A tryptophan on one of the target's helices presents its broad ring to a 64-residue minibinder. The target is an antitoxin Xre/MbcA/ParS-like toxin-binding domain-containing protein from Pseudomonadota. All structures and outcomes here are computed predictions, not laboratory measurements.

Target sequence: MAASFLSTAFDGDGRIAVDAVTDQLHLTRKELAVAAGLSRDAVSKRDRLHAAATQKRLRDVVEIVNHVLPWAGSVQQAFAWYRSQPLPSFGDVTAEDLVKSGRAEDVKTYLDRIGSGGYA

Starting binder: EGTLEDMFEILAGFAKSVEEARKEFLEAVASGKPAKEAFGKLIFLIQSYKGMYRYIEKDIEERL

Backbone model:
């Protein structure tokens, strides 16, 4: 199996490898921070990047994008979905909006329902 | 060059994915295989294409 998006998204310490993520998504660190609802410092300064809350936000973005990837066809399409697709079940907000509101698990549950053929 | 070209490339990617999912769905139906998951994938991609189209449309309106 070629290296997957998810497997390359983590460094040897189990933290999000920010440069690997930005390279694959064709983003700057600033753009990734915006997509995760984080400050620019949170993804640039080592102590801020290692904070548990920062890592959770980055992990949520990575996991949601990875969840969509088998259906979207490419990482870039999956990320475009994350940022741009209104989700009627949530009042037409995007997955990005839900992550910023602390509801990433609702997005993951929604994606699990789609994957099992329970499209709504 | 810029962001708009990238958005159209993403839209084209969704269009291609829709076409491939349509073929997979029809093949499943024709071969008598279960088609529910293939249909779910097709509908997901059609909606993704429409969402990206609306996003591009809104972005263009804001530039005009």
């Amino acid at each position: 199996m070629a290296a997957s998006f998810l497997s390359t998204a983590f460094d040897g310490d189990g933290r999000i490898a920010v440069d690997a993520v930005t390279d694959q998504l064709h983003l700057t660190r600033k753009e990734l921070a915006v997509a995760a609802g984080l400050s620019r410092d949170a993804v640039s300064k080592r102590d801020r990047l290692h904070a548990a809350a920062t890592q959770k936000r980055l992990r949520d973005v990575v996991e949601i994008v990875n969840h969509v990837l088998p259906w979207a066809g490419s990482v870039q399409q999956a990320f475009a979905w994350y940022r741009s697709q209104p989700l009627p079940s949530f009042g037409d907000v995007t997955a990005e909006d839900l992550v910023k509101s602390g509801r990433a698990e609702d997005v993951k549950t929604y994606l699990d329902r789609i994957g099992s053929g329970g499209y709504a | 060059e810029g962001t708009l070209e990238d958005m159209f490339e993403i839209l084209a990617g969704f269009a291609k994915s829709v076409e491939e999912a349509r073929k997979e769905f029809l093949e499943a139906v024709a071969s008598g295989k279960p088609a529910k998951e293939a249909f779910g994938k097709l509908i997901f991609l059609i909606q993704s294409y429409k969402g990206m189209y609306r996003y591009i449309e809104k972005d263009i309106e804001e530039r005009l």

That tryptophan, Trp71, joins the target's Val68, Trp81 and Ile114 around Phe44 of the binder's second helix, while the binder's first helix lies against target Gln77. All edits are in the binder, and residues numbered above 64 always belong to the target. Each mutant is built on and compared with the baseline, the best design so far.

Problem: Will the target be bound less tightly after F44Y+G51Q?

Solution: Yes, less tightly, the prediction says. Phe44 sits among hydrophobic side chains, and Gly51, farther along the second helix, grazes Ser84, Gln85 and Pro86. The mutant cannot be placed reliably. A buried hydroxyl or added bulk could be responsible, but the pair does not separate them.

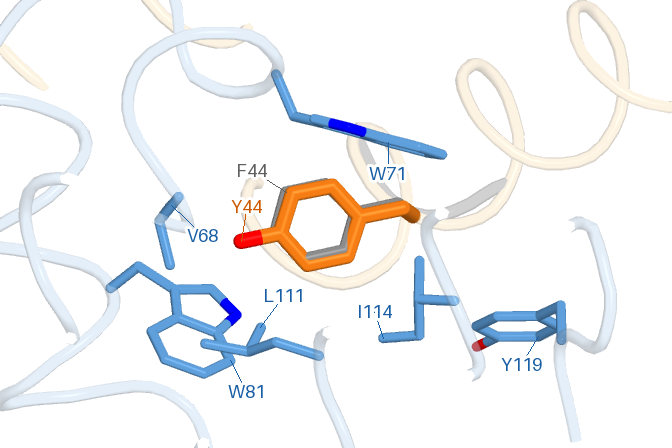
F44Y is overlaid on the baseline pose, with the old side chain gray, the new one orange, and target residues including Trp71 and Trp81 blue. Only one of the repeated predictions is pictured each time, with dashes for its possible hydrogen bonds; a bond that most other predictions lack is treated as absent in the text.

Problem: If the baseline acquires F44Y+Q47M, which direction would binding move?

Solution: Downward, most likely. Gln47, a turn beyond Phe44, only brushes Gln85, and the mutant has no dependable modelled position. Tyrosine is common to both mutants so far, which casts suspicion on its hydroxyl without isolating it.

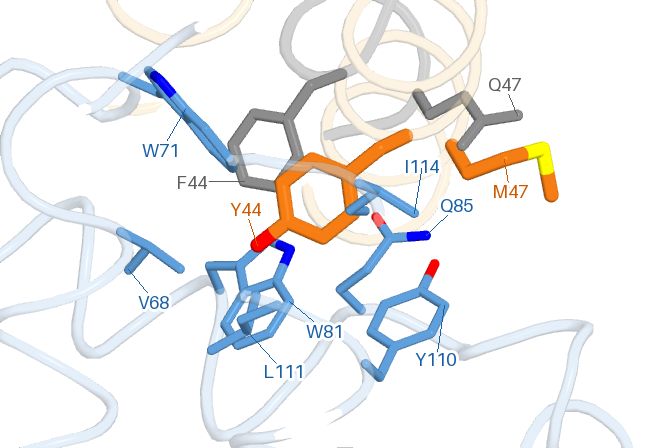
F44Y+Q47M is shown with target Val68, Trp71, Trp81 and Gln85.

Problem: What's the binding outcome of G40D?

Solution: A predicted reduction. Gly40, in the second helix, lies just within reach of Trp71. Aspartate adds bulk and charge there, but without a trustworthy structure the cause stays open.

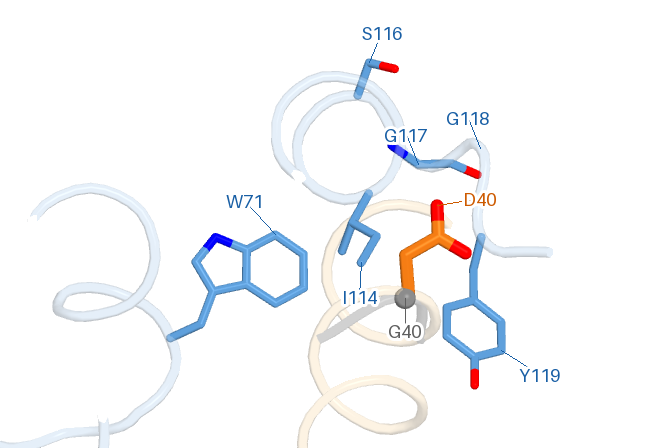
G40D is overlaid on the baseline pose near target Trp71 and Tyr119.

Problem: What happens to affinity when M52G is introduced?

Solution: Predicted affinity falls. Met52 lightly touches Ala80 and Ser84, and the mutant's placement is uncertain. Glycine removes a nonpolar side chain and may also loosen the second helix.

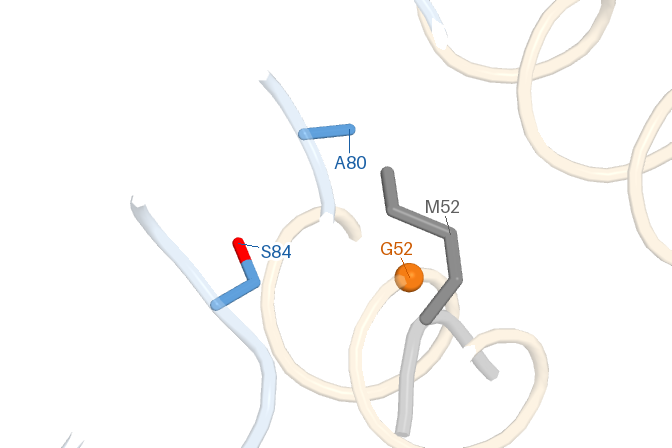
M52G is shown beside target Ala80 and Ser84.

Problem: After E1M, does the binder hold the target more or less avidly?

Solution: Far more avidly, in the model. Glu1, in the binder's N-terminal loop, has no lasting contact, whereas methionine rests against Ala80 and Arg83. Binder Phe14 also gains contact with Ala80. A flexible nonpolar chain plausibly suits alanine's methyl group and arginine's hydrocarbon stem. E1M joins the baseline.

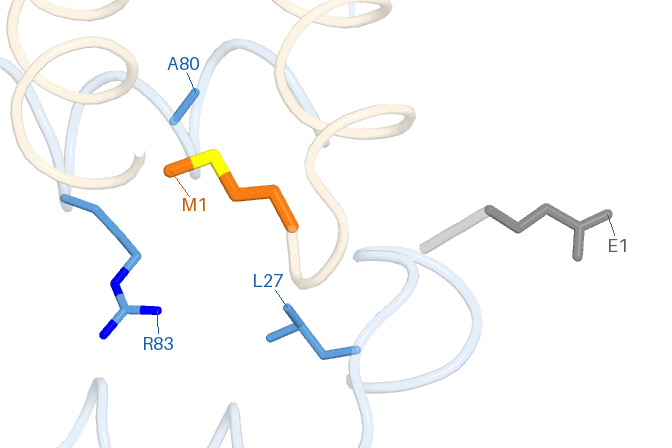
E1M is shown near target Ala80 and Arg83, with the old binder overlaid on the new pose.

Problem: Will the target be bound less tightly after I10Q+E37S?

Solution: Yes, far less tightly, by prediction. In the first helix, Ile10 and its replacement both skim Gln76 and Ala80. In the second, neither Glu37 nor serine keeps a target contact. The contacts do not explain this loss.

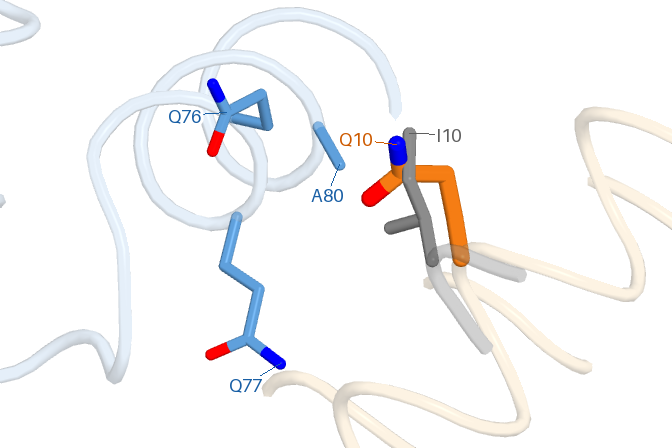
I10Q is shown with target Gln76, Gln77 and Ala80.

Problem: If the baseline acquires M1D, which way would binding move?

Solution: Sharply downward is the expectation. Methionine's fit against Ala80 and Arg83 gives way to an unreliable pose. Both acidic residues seen here fare much worse than methionine, suggesting that nonpolar contact matters more than a charge opposite to arginine's.

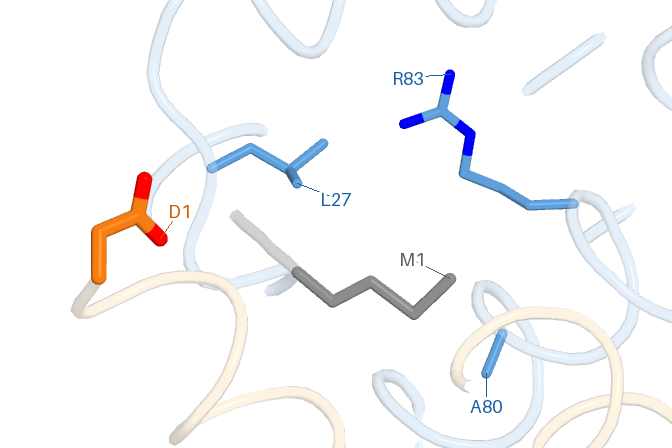
M1D is overlaid on the baseline pose near target Ala80 and Arg83.

Problem: What's the binding outcome of F14H?

Solution: A large predicted reduction. Phe14, in the first helix, leans on Gln77 and Ala80, while the histidine mutant finds no convincing placement. Its smaller, more polar ring probably covers this surface less well.

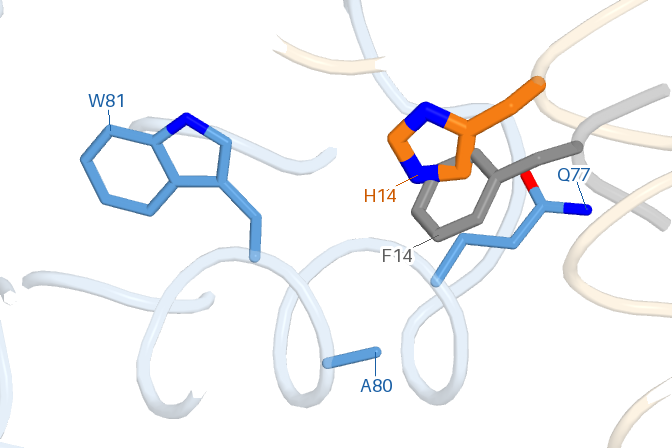
F14H is shown with target Gln77, Ala80 and Trp81.

Problem: What happens to affinity when S17T is introduced?

Solution: Computed affinity falls steeply. Threonine keeps serine's hydrogen bond to Gln77, but the backbone of binder Gly13 loses its own bond to that residue. The extra methyl group may disturb the first helix's close fit.

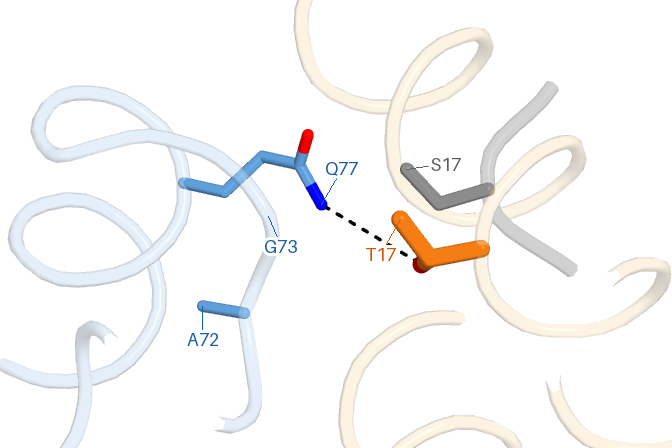
S17T is shown with target Ala72, Gly73 and Gln77.

Problem: After F39I+L45W, is the target bound more or less avidly?

Solution: Much less avidly, the model suggests. In the second helix, position 39 loses its contact with Tyr119. Leu45 only grazes Trp71 and Ala72, whereas tryptophan presses on Ala72 and Gln77 and hydrogen-bonds to the Ala72 backbone. The binder shifts, gaining contacts with Ser84 but losing the Gly13 bond, Phe14's contact with Gln77 and Phe44's with Ile114. The new contacts apparently fail to repay those lost.

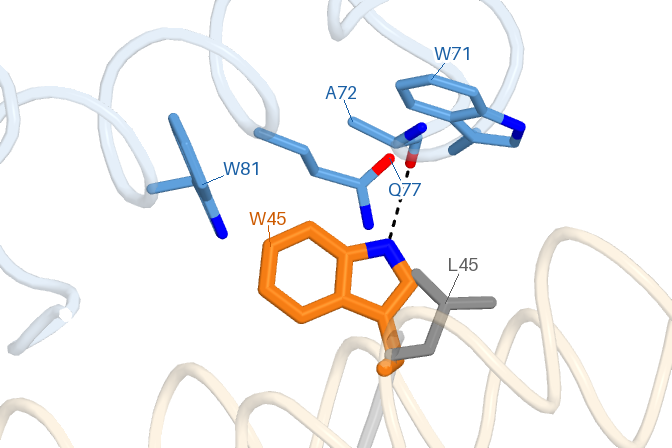
L45W is shown with target Trp71, Ala72, Gln77 and Trp81.

Problem: Will the target be bound less tightly after G51I?

Solution: Yes, predicted binding is far weaker, and no credible pose emerges. Glycine's close approach to Ser84, Gln85 and Pro86 may leave no room for a substantial side chain.

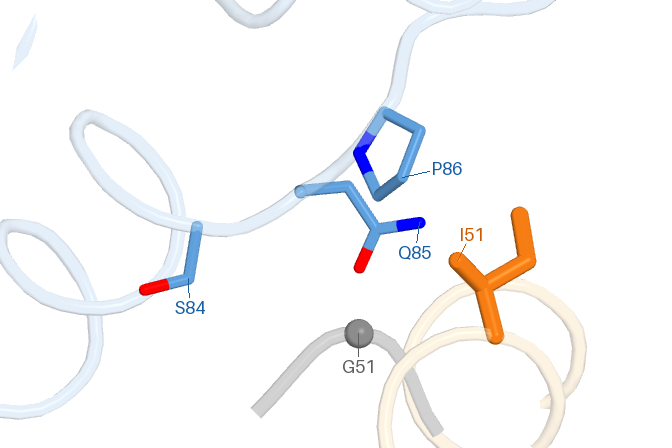
G51I is shown beside target Ser84, Gln85 and Pro86.

Problem: If the baseline acquires Q47D, which direction would binding move?

Solution: Upward, by prediction. Where glutamine brushes Gln85, aspartate lies against Tyr119 and hydrogen-bonds to it. Binder Phe44 also reaches Tyr119, and Phe39 and Ile43 meet Ala120. A short hydrogen-bond acceptor may help settle the target's C-terminal tail along the second helix. Q47D joins E1M in the baseline.

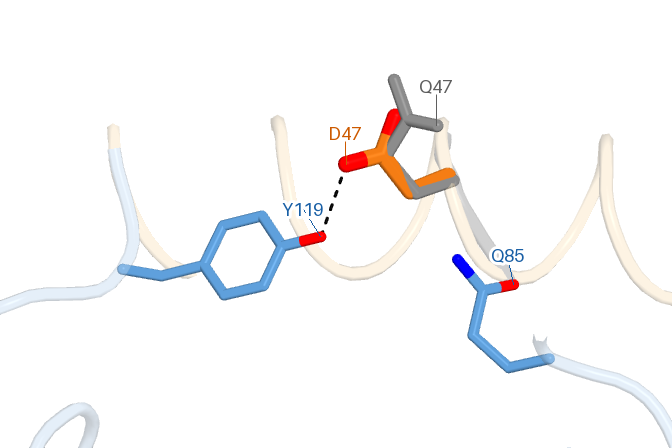
Q47D is shown with target Gln85 and Tyr119.

Problem: What's the binding outcome of F44V+M52Y?

Solution: A large computed reduction. Valine keeps only Trp71 from Phe44's partners, giving up Val68, Trp81, Ile114 and Tyr119. Tyr52 meets Ala80 and Ser84 more fully than methionine does, but binder Met1, Gly13 and Phe14 each lose a contact. An underfilled hydrophobic pocket is a likely cause, though neither edit is tested alone.

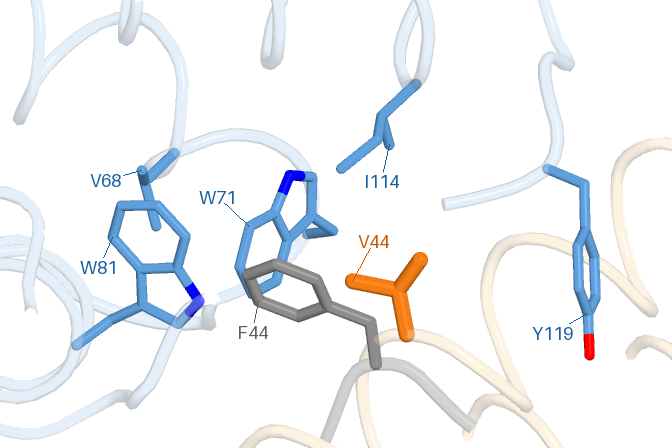
F44V is shown with target Val68, Trp71, Trp81, Ile114 and Tyr119.

Problem: What happens to affinity when L45I is introduced?

Solution: Predicted affinity drops sharply. Leucine lightly touches Trp71, Ala72 and Gln77, while isoleucine sits more firmly on Trp71. The Gly13 bond disappears, and binder Phe39 and Ile43 lose Ala120. Branching nearer the backbone may alter how the helices sit.

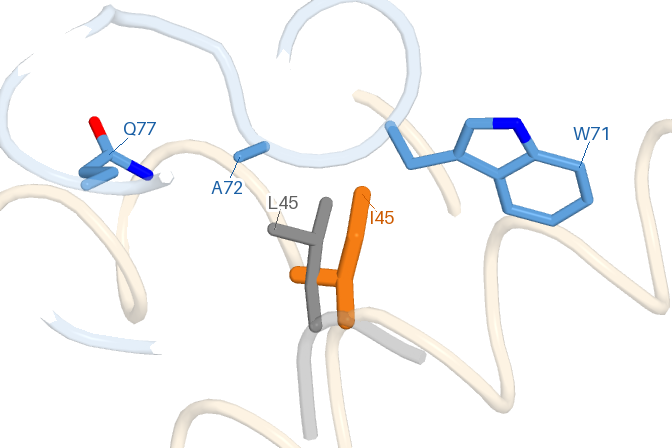
L45I is shown with target Trp71, Ala72 and Gln77.

Problem: After G51Q, is the target bound more or less avidly?

Solution: Far less avidly, in the model, with no reliable placement. Polar glutamine, now tested alone, fares like nonpolar isoleucine, which points to crowding near Ser84, Gln85 and Pro86.

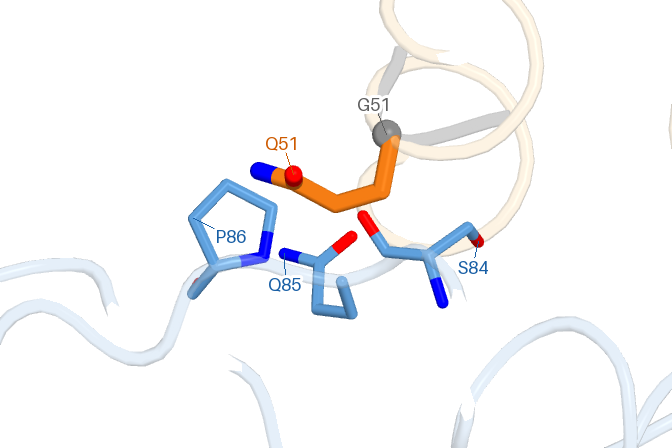
G51Q is overlaid on the baseline pose beside target Ser84, Gln85 and Pro86.

Problem: Will the target be bound less tightly after K41I?

Solution: Yes, much less tightly, as modelled. Both side chains rest on Trp71 from the second helix, but the binder moves. Despite new contacts, including a bond from binder Ser17 to the Ala72 backbone, Met1 loses Arg83, Phe14 loses Ala80 and Phe39 loses Ala120. Lysine's long, flexible, positively charged chain may suit the aromatic ring better.

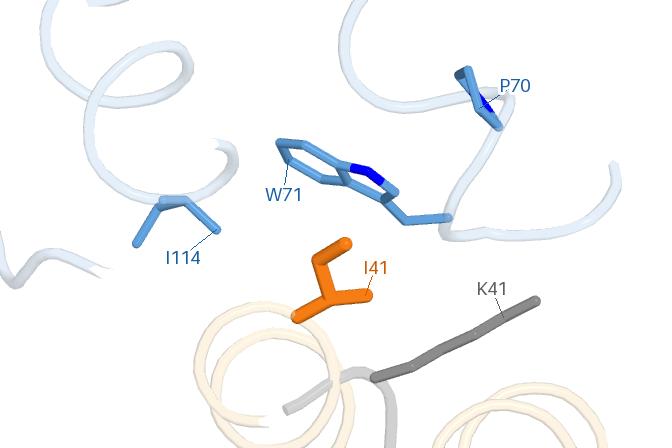
K41I is shown with target Pro70, Trp71 and Ile114.

Problem: If the baseline acquires G40Y+K41M, which way would binding move?

Solution: Steeply downward, by prediction. Gly40 skims Trp71, Tyr119 and Ala120, Lys41 lies on Trp71, and the mutant cannot be positioned with confidence. Tyrosine's bulk, the lost charge or both could be responsible.

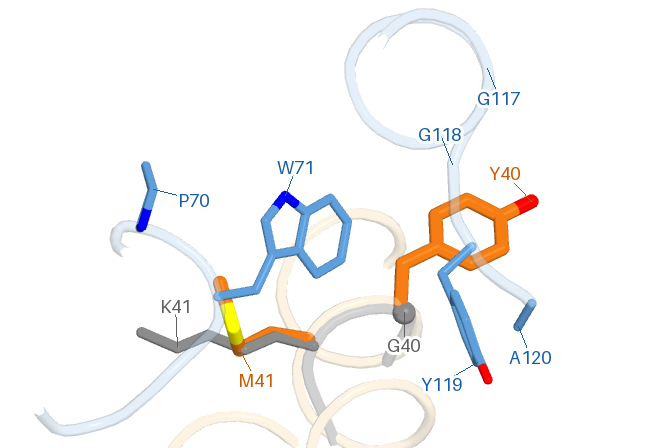
G40Y+K41M is overlaid on the baseline pose near target Trp71, Tyr119 and Ala120.

Problem: What's the binding outcome of G40D+M52L?

Solution: A predicted improvement. Where glycine makes only glancing contact, Asp40 nestles against Trp71 and Tyr119 and hydrogen-bonds to the Ala120 backbone. Leu52 firms up the contact with Ala80, and binder Ile10 settles on Gln76 and Gln77. G40D alone is unfavorable in the starting design, so the difference may lie in M52L or in the intervening edits, perhaps through Asp47 positioning the tail. Both edits join the baseline.

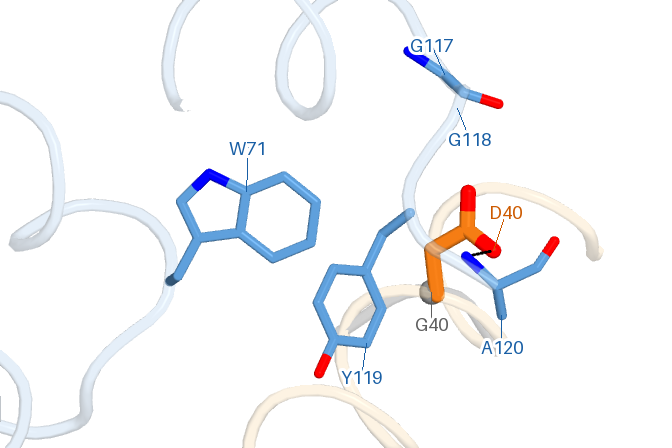
G40D is shown with target Trp71, Tyr119 and Ala120.

Problem: What happens to affinity when K36S is introduced?

Solution: Predicted affinity holds about steady. Lys36, in the second helix, hydrogen-bonds to the Ala120 backbone, while serine makes no lasting contact. A new bond from binder Asp40 to the Gly118 backbone may compensate. The baseline keeps lysine.

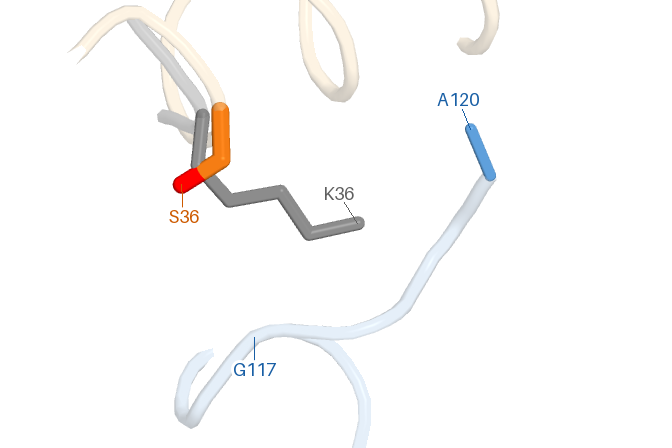
K36S is shown with target Gly117 and Ala120.

The best design overall carries E1M+G40D+Q47D+M52L. Its interface is modelled with confidence, and its predicted binding is far better than the starting binder's.

Final binder: MGTLEDMFEILAGFAKSVEEARKEFLEAVASGKPAKEAFDKLIFLIDSYKGLYRYIEKDIEERL

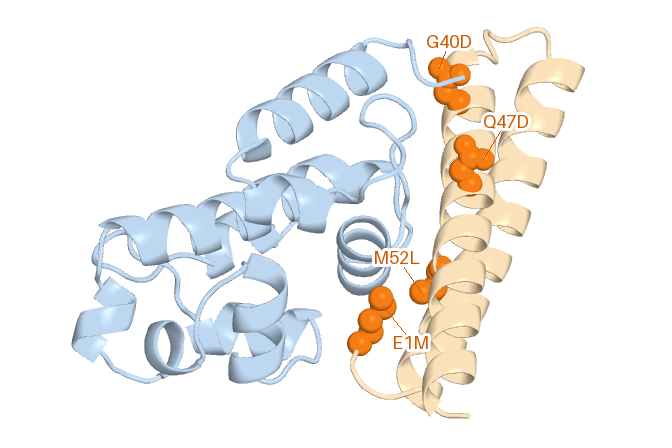
The final complex shows the target in pale blue and the binder in pale orange, with side chains that differ from the start as orange spheres.

For this target, the predictions favor a large nonpolar ring at binder position 44, where phenylalanine meets Val68, Trp71, Trp81, Ile114 and Tyr119. Beside it, they prefer Lys41 on Trp71 and leucine at 45. The target's tail is held by short hydrogen-bonding side chains, Asp47 and, in this final setting, Asp40, with nonpolar support from Phe39 and Ile43.

Along the target helix from Gln76 to Ser84, they favor hydrophobic cover from binder Met1, Ile10, Phe14, Leu52 and Tyr55, with Ser17 and the Gly13 backbone bonding to Gln77. They argue against an acid at position 1, histidine at 14, bulk at 51 and glycine at 52. They also disfavor side chains that branch next to the backbone at 17, 41 or 45, where a local contact survives but others across the interface are lost.